Client: The target is PTS glucose transporter subunit IIA from Bacillota.

Its sequence is: MLKKLFGKKEEAPKNIEIKSPLSGNLLTLEEVPDPVFSQKMMGDGIAIEPTEGKVVSPIDGEVVQVFPTKHAIGLKAKNGAEILIHIGLETVSMEGNGFDAHVSEGSKVSVGDPLVTFDLDLVKSEAKSIITPVIITNGDDLAGIEKKSASTVQAGQDTVMDVSSK

The starting minibinder is: RERTFRIIAWLRKRNEDGNTVVSLFMAVEEPDGGPRLVNYEFEFDGDELVDAESDDPSDEEAYEAALAYARR

Here is the predicted structure of the unmutated complex.
Amino acid sequence: MLKKLFGKKEEAPKNIEIKSPLSGNLLTLEEVPDPVFSQKMMGDGIAIEPTEGKVVSPIDGEVVQVFPTKHAIGLKAKNGAEILIHIGLETVSMEGNGFDAHVSEGSKVSVGDPLVTFDLDLVKSEAKSIITPVIITNGDDLAGIEKKSASTVQAGQDTVMDVSSK
Amino acid sequence: RERTFRIIAWLRKRNEDGNTVVSLFMAVEEPDGGPRLVNYEFEFDGDELVDAESDDPSDEEAYEAALAYARR
């Protein structure tokens, strides 16, 4: 309120941390067994091999897309970075079975808020892989993406990327 | 060897005219090459296709595969 009285709006952050949306093993995109992702056709990023069937928000921001099959979610961070979380590989063929969304388009989210729960064992049995790409889809609009390395990560806690706006 | 057409994701929405718009993100995989991503947007008035857009309009086989998926 005080800044409103003196006419200044709070500025959006230029640099943000992307937290891991899943708990599991951190992988590079090059390790994803799907060339659509490993060749960065959808953007640069990292991947997680999950140990749990829970996806949480990696950022403070907004849900911009929940795909009808709930295997993928699009988010927009406060610095303008756009993030796609694609749960497993070839999971569109599951037609939503085993996925439960806890948010809708337009939902405001904070780091760690539940987005989707999924049946990890069902994805292992029905899909090509549980490996989950986390992609920055608008990298051309950003100043930089710094990818982190680690062996394991915990959802909502460990940073996997730093992203800077122009 | 055969080409494959693999849907990565799809959306369905209704436009201002009340028509159904289906968006597809499809991987086209060549037997002797790397894949490419082709996006399609089909507009239907009921069951009738009334408009189609593609990143690669010259590939008829990929278009027919995408359209067949969109009609499901």

Consultant: Every structure and binding effect we discuss is a computed prediction, not a measurement.

Client: Does the binder mutant with R36->P and L37->K bind more or less avidly than the start?

Consultant: Far less avidly, by prediction. Both binder positions lie on strand 3, where R36 grazes the target's M41 and L37 grazes its M41 and M42. The mutant has no reliable modelled pose. Proline may distort the strand, or lysine may suit the methionines poorly.

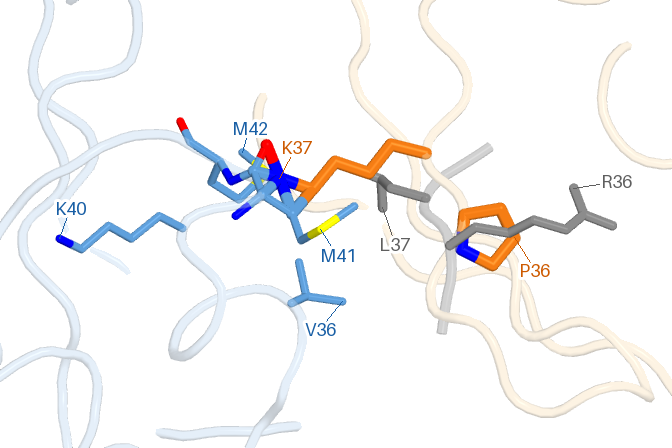
Binder mutations R36->P and L37->K, with old side chains gray, new ones orange, and target residues V36, K40, M41 and M42 blue. The close-ups each come from a single predicted structure, whose polar contacts are dashed; only those that persist from model to model count as bonds in the text.

Client: What consequence does L37->I have for binding?

Consultant: Essentially none is predicted, so the start remains the incumbent, our best design so far. Isoleucine rests against the target's V36 and M42, and the binder's P35 also reaches V36, but its R6 stops packing against target E90. These changes may offset each other.

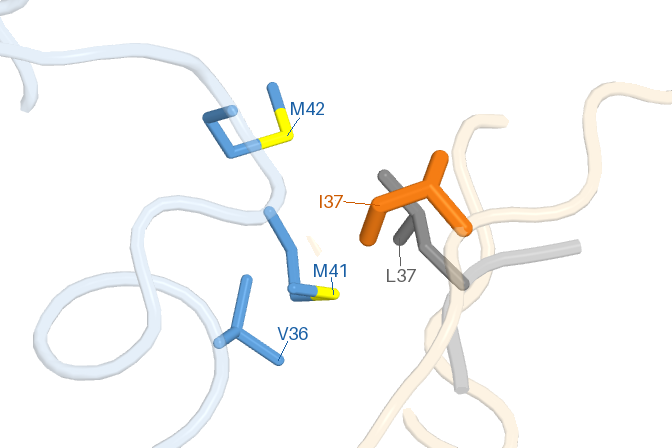
L37->I with target residues V36, M41 and M42.

Client: Briefly: L11->Q with L37->A, and binding?

Consultant: The pair greatly impairs predicted binding. The binder's L11, on strand 1, lies against the target's Q65 and F67. Glutamine puts a polar group by that aromatic ring, while alanine shortens the side chain facing the target's methionines. Either could explain why no convincing complex emerges.

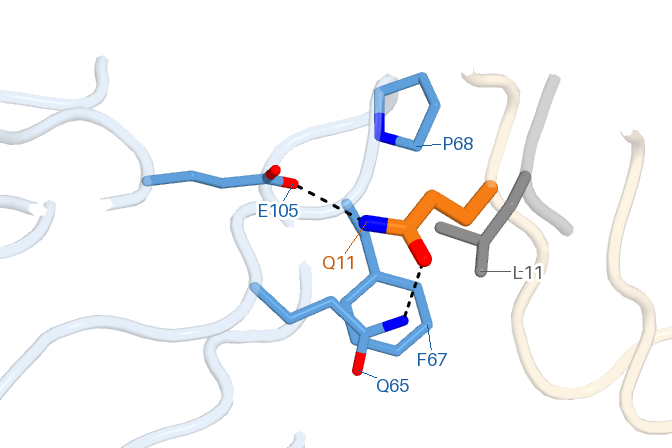
L11->Q with target residues Q65, F67, P68 and E105.

Client: Would you keep or drop I8->Q with L11->Q?

Consultant: Drop it; predicted binding suffers badly. The binder's I8, also on strand 1, touches the target's V36 and forms a backbone hydrogen bond to its H71. The mutant cannot be placed with confidence, plausibly because two nonpolar contact residues turn polar at once.

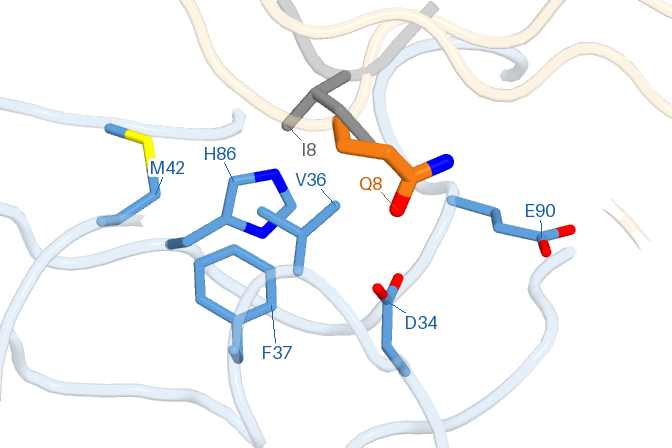
I8->Q with target residues including V36, F37 and M42.

Client: Is the A9->M mutant a weaker or stronger partner?

Consultant: Much stronger, the predictions suggest, and it becomes the incumbent. Alanine at this strand 1 position reaches only the target's F67. Methionine keeps that contact and adds the target's M42, A72, L84 and H86, so its long, flexible side chain seems to fill a largely nonpolar pocket. The binder's K13 also gains a salt bridge to target E105.

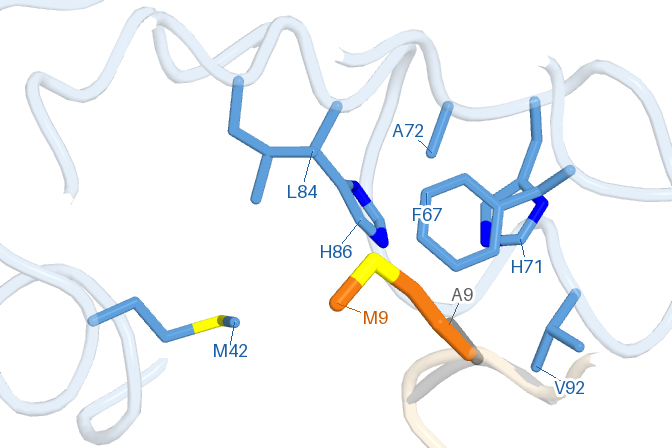
A9->M with target residues including M42, F67, A72, L84 and H86.

Client: With G34->E and R72->Q added, does it bind more or less avidly?

Consultant: More avidly, as modelled, and both mutations join M9 in the incumbent. On binder strand 3, G34 has no lasting contact, whereas glutamate hydrogen bonds to Q39 in a target helix. The binder's loop residue R72 only brushes target E95, and glutamine has no steady partner. The new bond is a plausible cause, though neither mutation appears alone.

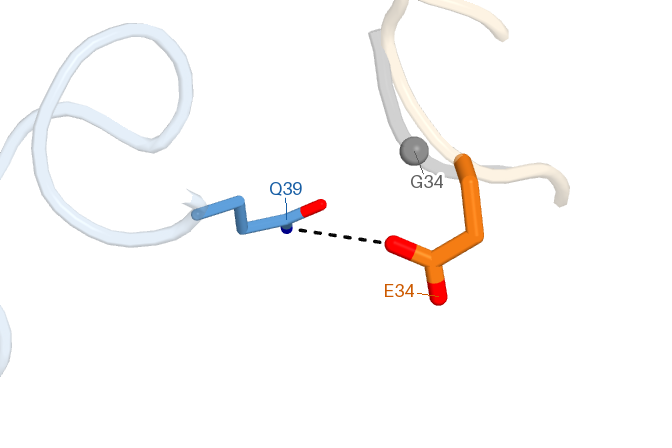
G34->E with target residue Q39.

Client: What do M9->Y and W10->L do to binding?

Consultant: Predicted binding becomes far weaker, with no dependable pose. In the incumbent, M9 occupies its pocket, also touching target H71, and neighbouring W10 covers the target's loop residues P68 and T69. A rigid tyrosine may not fit where methionine does, and leucine offers less surface than tryptophan.

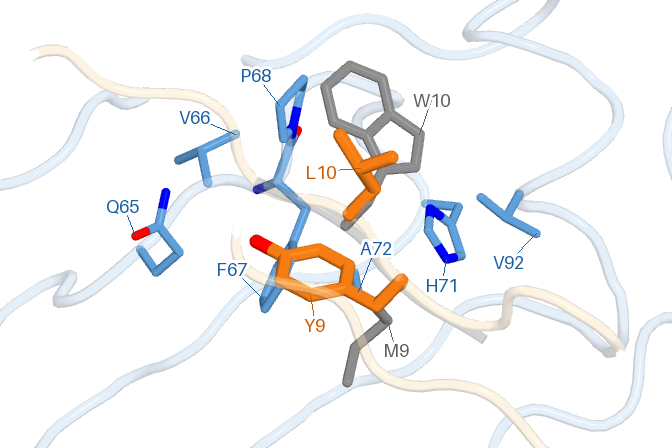
M9->Y and W10->L, laid onto the earlier design's pose, with target residues including F67, P68, H71 and A72.

Client: In short, R6->F and binding?

Consultant: It severely impairs computed binding. The binder's R6, on strand 1, forms salt bridges with the target's D34 and E90, and the mutant finds no trustworthy placement. Phenylalanine cannot pair with either acid, which probably accounts for the loss.

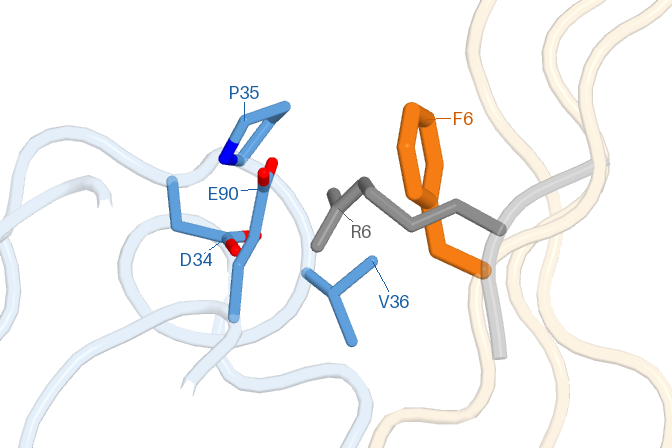
R6->F with target residues D34, P35, V36 and E90.

Client: Would you keep R6->K with W10->K, or drop it?

Consultant: Drop it; binding is expected to fall sharply, and the pose is uncertain. Lysine preserves the charge facing the target's D34 and E90, but lacks arginine's broad hydrogen-bonding tip. At binder position 10, it removes the ring lying on target P68 and T69. The blame cannot be divided between them.

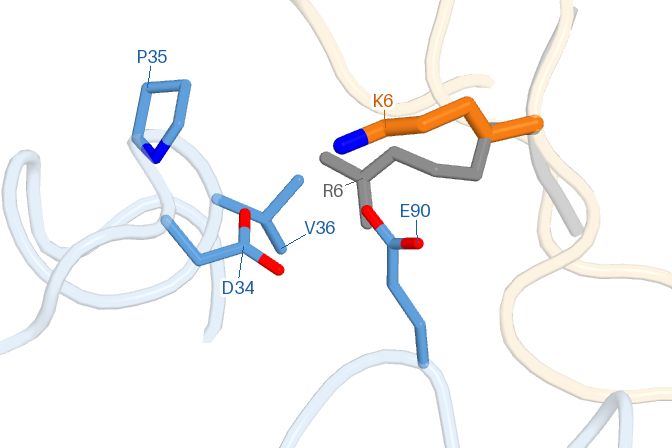
R6->K, laid onto the earlier design's pose, with target residues including D34 and E90.

Client: Do M9->R and E29->I make a weaker or stronger partner?

Consultant: Far weaker, it appears from the modelling, which yields no credible complex. The binder's E29, on strand 2, merely skims target P35, while M9 sits among mostly nonpolar target residues. Burying arginine's charge there is probably costly, but E29->I may contribute too.

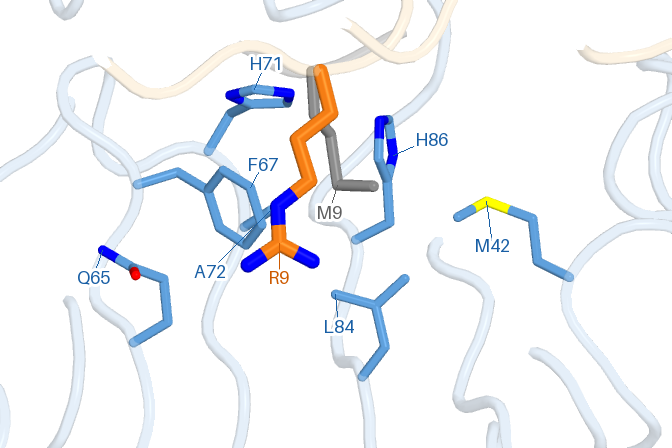
M9->R, laid onto the earlier design's pose, with target residues including M42, F67, L84 and H86.

Client: Does the mutant with R12->H and E29->L bind less or more avidly than the incumbent?

Consultant: Much less avidly, by prediction. Before and after, binder position 12 on strand 1 grazes target P68, and position 29 grazes target P35. Elsewhere, the binder's L11 gains contact with P68, but its M9 loses target M42, its L37 loses target M41, and its K13 loses a hydrogen bond to target Q65. That suggests a shifted interface, which the mutated residues' own contacts don't explain.

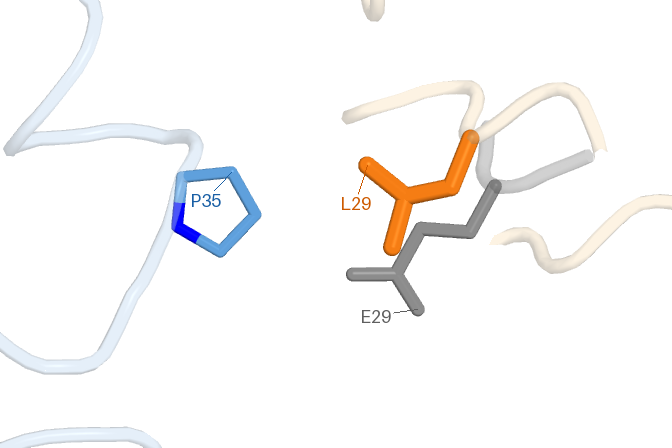
E29->L with target residue P35.

Client: What consequence does R36->M have?

Consultant: Modelled binding becomes weaker. Arginine and methionine both make only glancing contact with the target's M41, so the contacts offer no explanation.

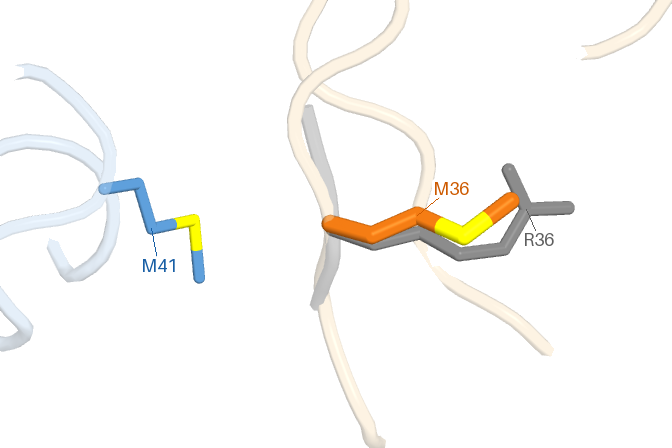
R36->M with target residue M41.

Client: Briefly: R36->G with P57->E, and binding?

Consultant: The pair improves predicted binding, and both enter the incumbent. Glycine lightly touches the target's V36 and M41, while binder position 57, in a loop, has no steady contact either way. The binder's L37 now settles against target V36, though its R6 stops packing against target E90. Glycine might let strand 3 adjust in a way methionine or proline would not, but its effect cannot be separated from that of P57->E.

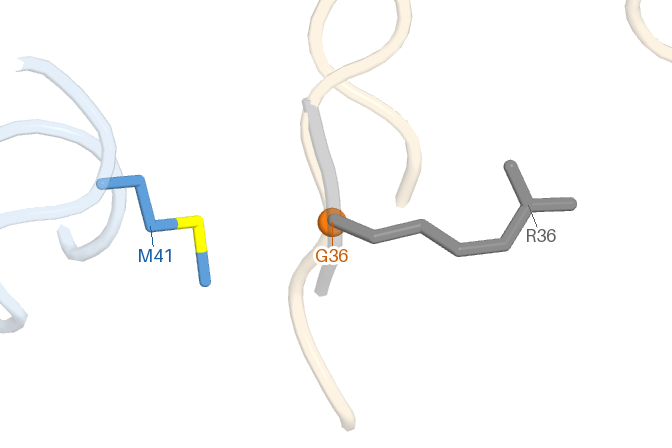
R36->G with target residue M41.

Client: Is I8->N with W10->F one to keep or drop?

Consultant: Drop it; computed binding suffers greatly. In the incumbent, I8 rests on the target's F37. Asparagine retains the backbone bond to target H71 but loses that packing. Phenylalanine still covers the target's P68 and T69 and adds its V92, and the binder's R6 regains packing against E90. Losing F37 is the visible suspect, although the smaller ring may also matter.

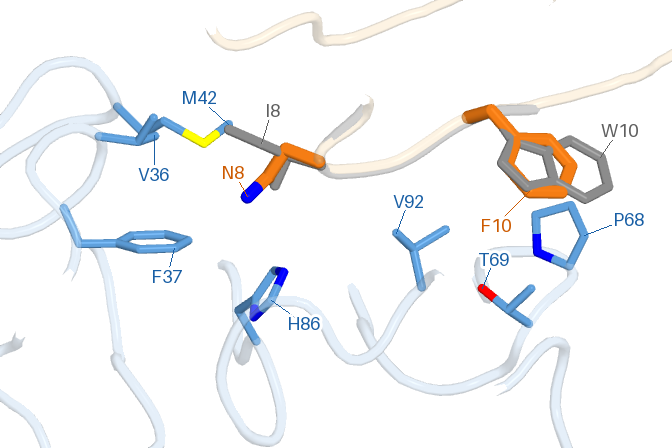
I8->N and W10->F with target residues including F37, P68, T69 and V92.

Client: Is the mutant with R6->K and F25->V a weaker or stronger partner?

Consultant: Far weaker, the predictions indicate, with no well-defined pose. The incumbent's R6 pairs with target D34, and its F25, on strand 2, lies against the target's M42 and F67. Valine probably cannot span that patch, and lysine may pair less well, but neither effect is isolated.

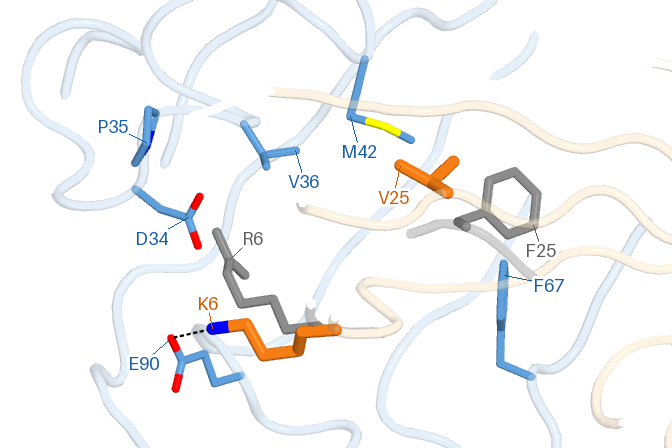
R6->K and F25->V with target residues including D34, M42, F67 and E90.

Client: Does I7->Y make it bind less or more avidly?

Consultant: Far less avidly, as computed. Either side chain at this strand 1 position only brushes the target's V92, yet the binder's M9 loses contact with the target's A72 and H86. The bulkier tyrosine may shift the strand and partly unseat the methionine.

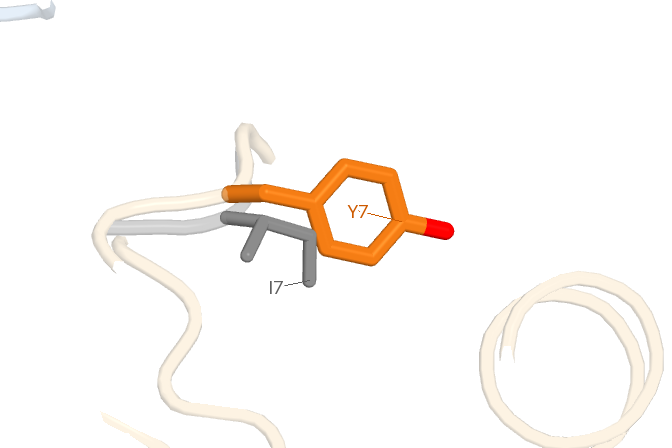
Close-up of the binder mutation I7->Y.

Client: Which design ranks highest overall?

Consultant: The one carrying A9->M, G34->E, R36->G, P57->E and R72->Q. It is predicted to bind far better than the start, with a confidently modelled interface.

Its sequence is: RERTFRIIMWLRKRNEDGNTVVSLFMAVEEPDGEPGLVNYEFEFDGDELVDAESDDESDEEAYEAALAYARQ

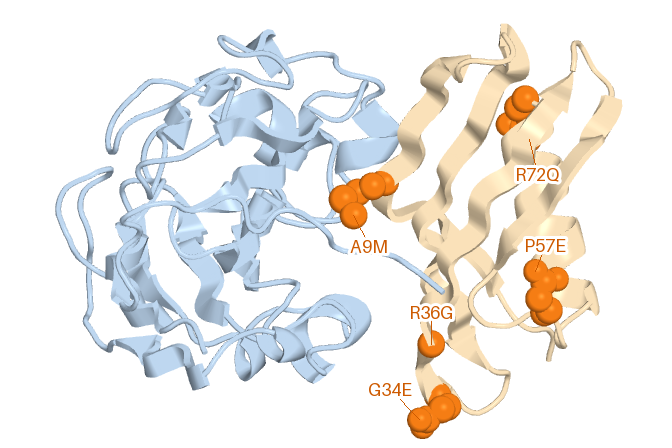
The whole final complex, with the target pale blue, the binder pale orange and side chains that differ from the start as orange spheres.

Client: What does this target want from a binder?

Consultant: The predictions favor a mostly nonpolar strand 1 centred on a long, flexible side chain at position 9, where methionine meets the target's M42, F67, H71, A72, L84 and H86. Around it, they favor binder I8 on target F37 with a backbone bond to H71, a broad W10 on target P68 and T69, and L11 on target Q65 and F67. Positive residues flank this stretch, with binder R6 pairing with target D34 and binder K13 with target E105.

From the other strands, the binder's aromatic F25 and nonpolar P35 and L37 extend the packing across the target's P35, V36, M41, M42 and F67, and its E34 hydrogen bonds to target Q39. Isoleucine is tolerated at binder position 37, and the best design has glycine at 36.

The predictions disfavor phenylalanine at binder position 6, tyrosine at 7 and methionine at 36. Less certainly, because the evidence comes from paired mutations, they argue against polar residues at 8, 10, 11 and 37, tyrosine or arginine at 9, lysine at 6, a smaller residue at 25, nonpolar residues at 29 and proline at 36.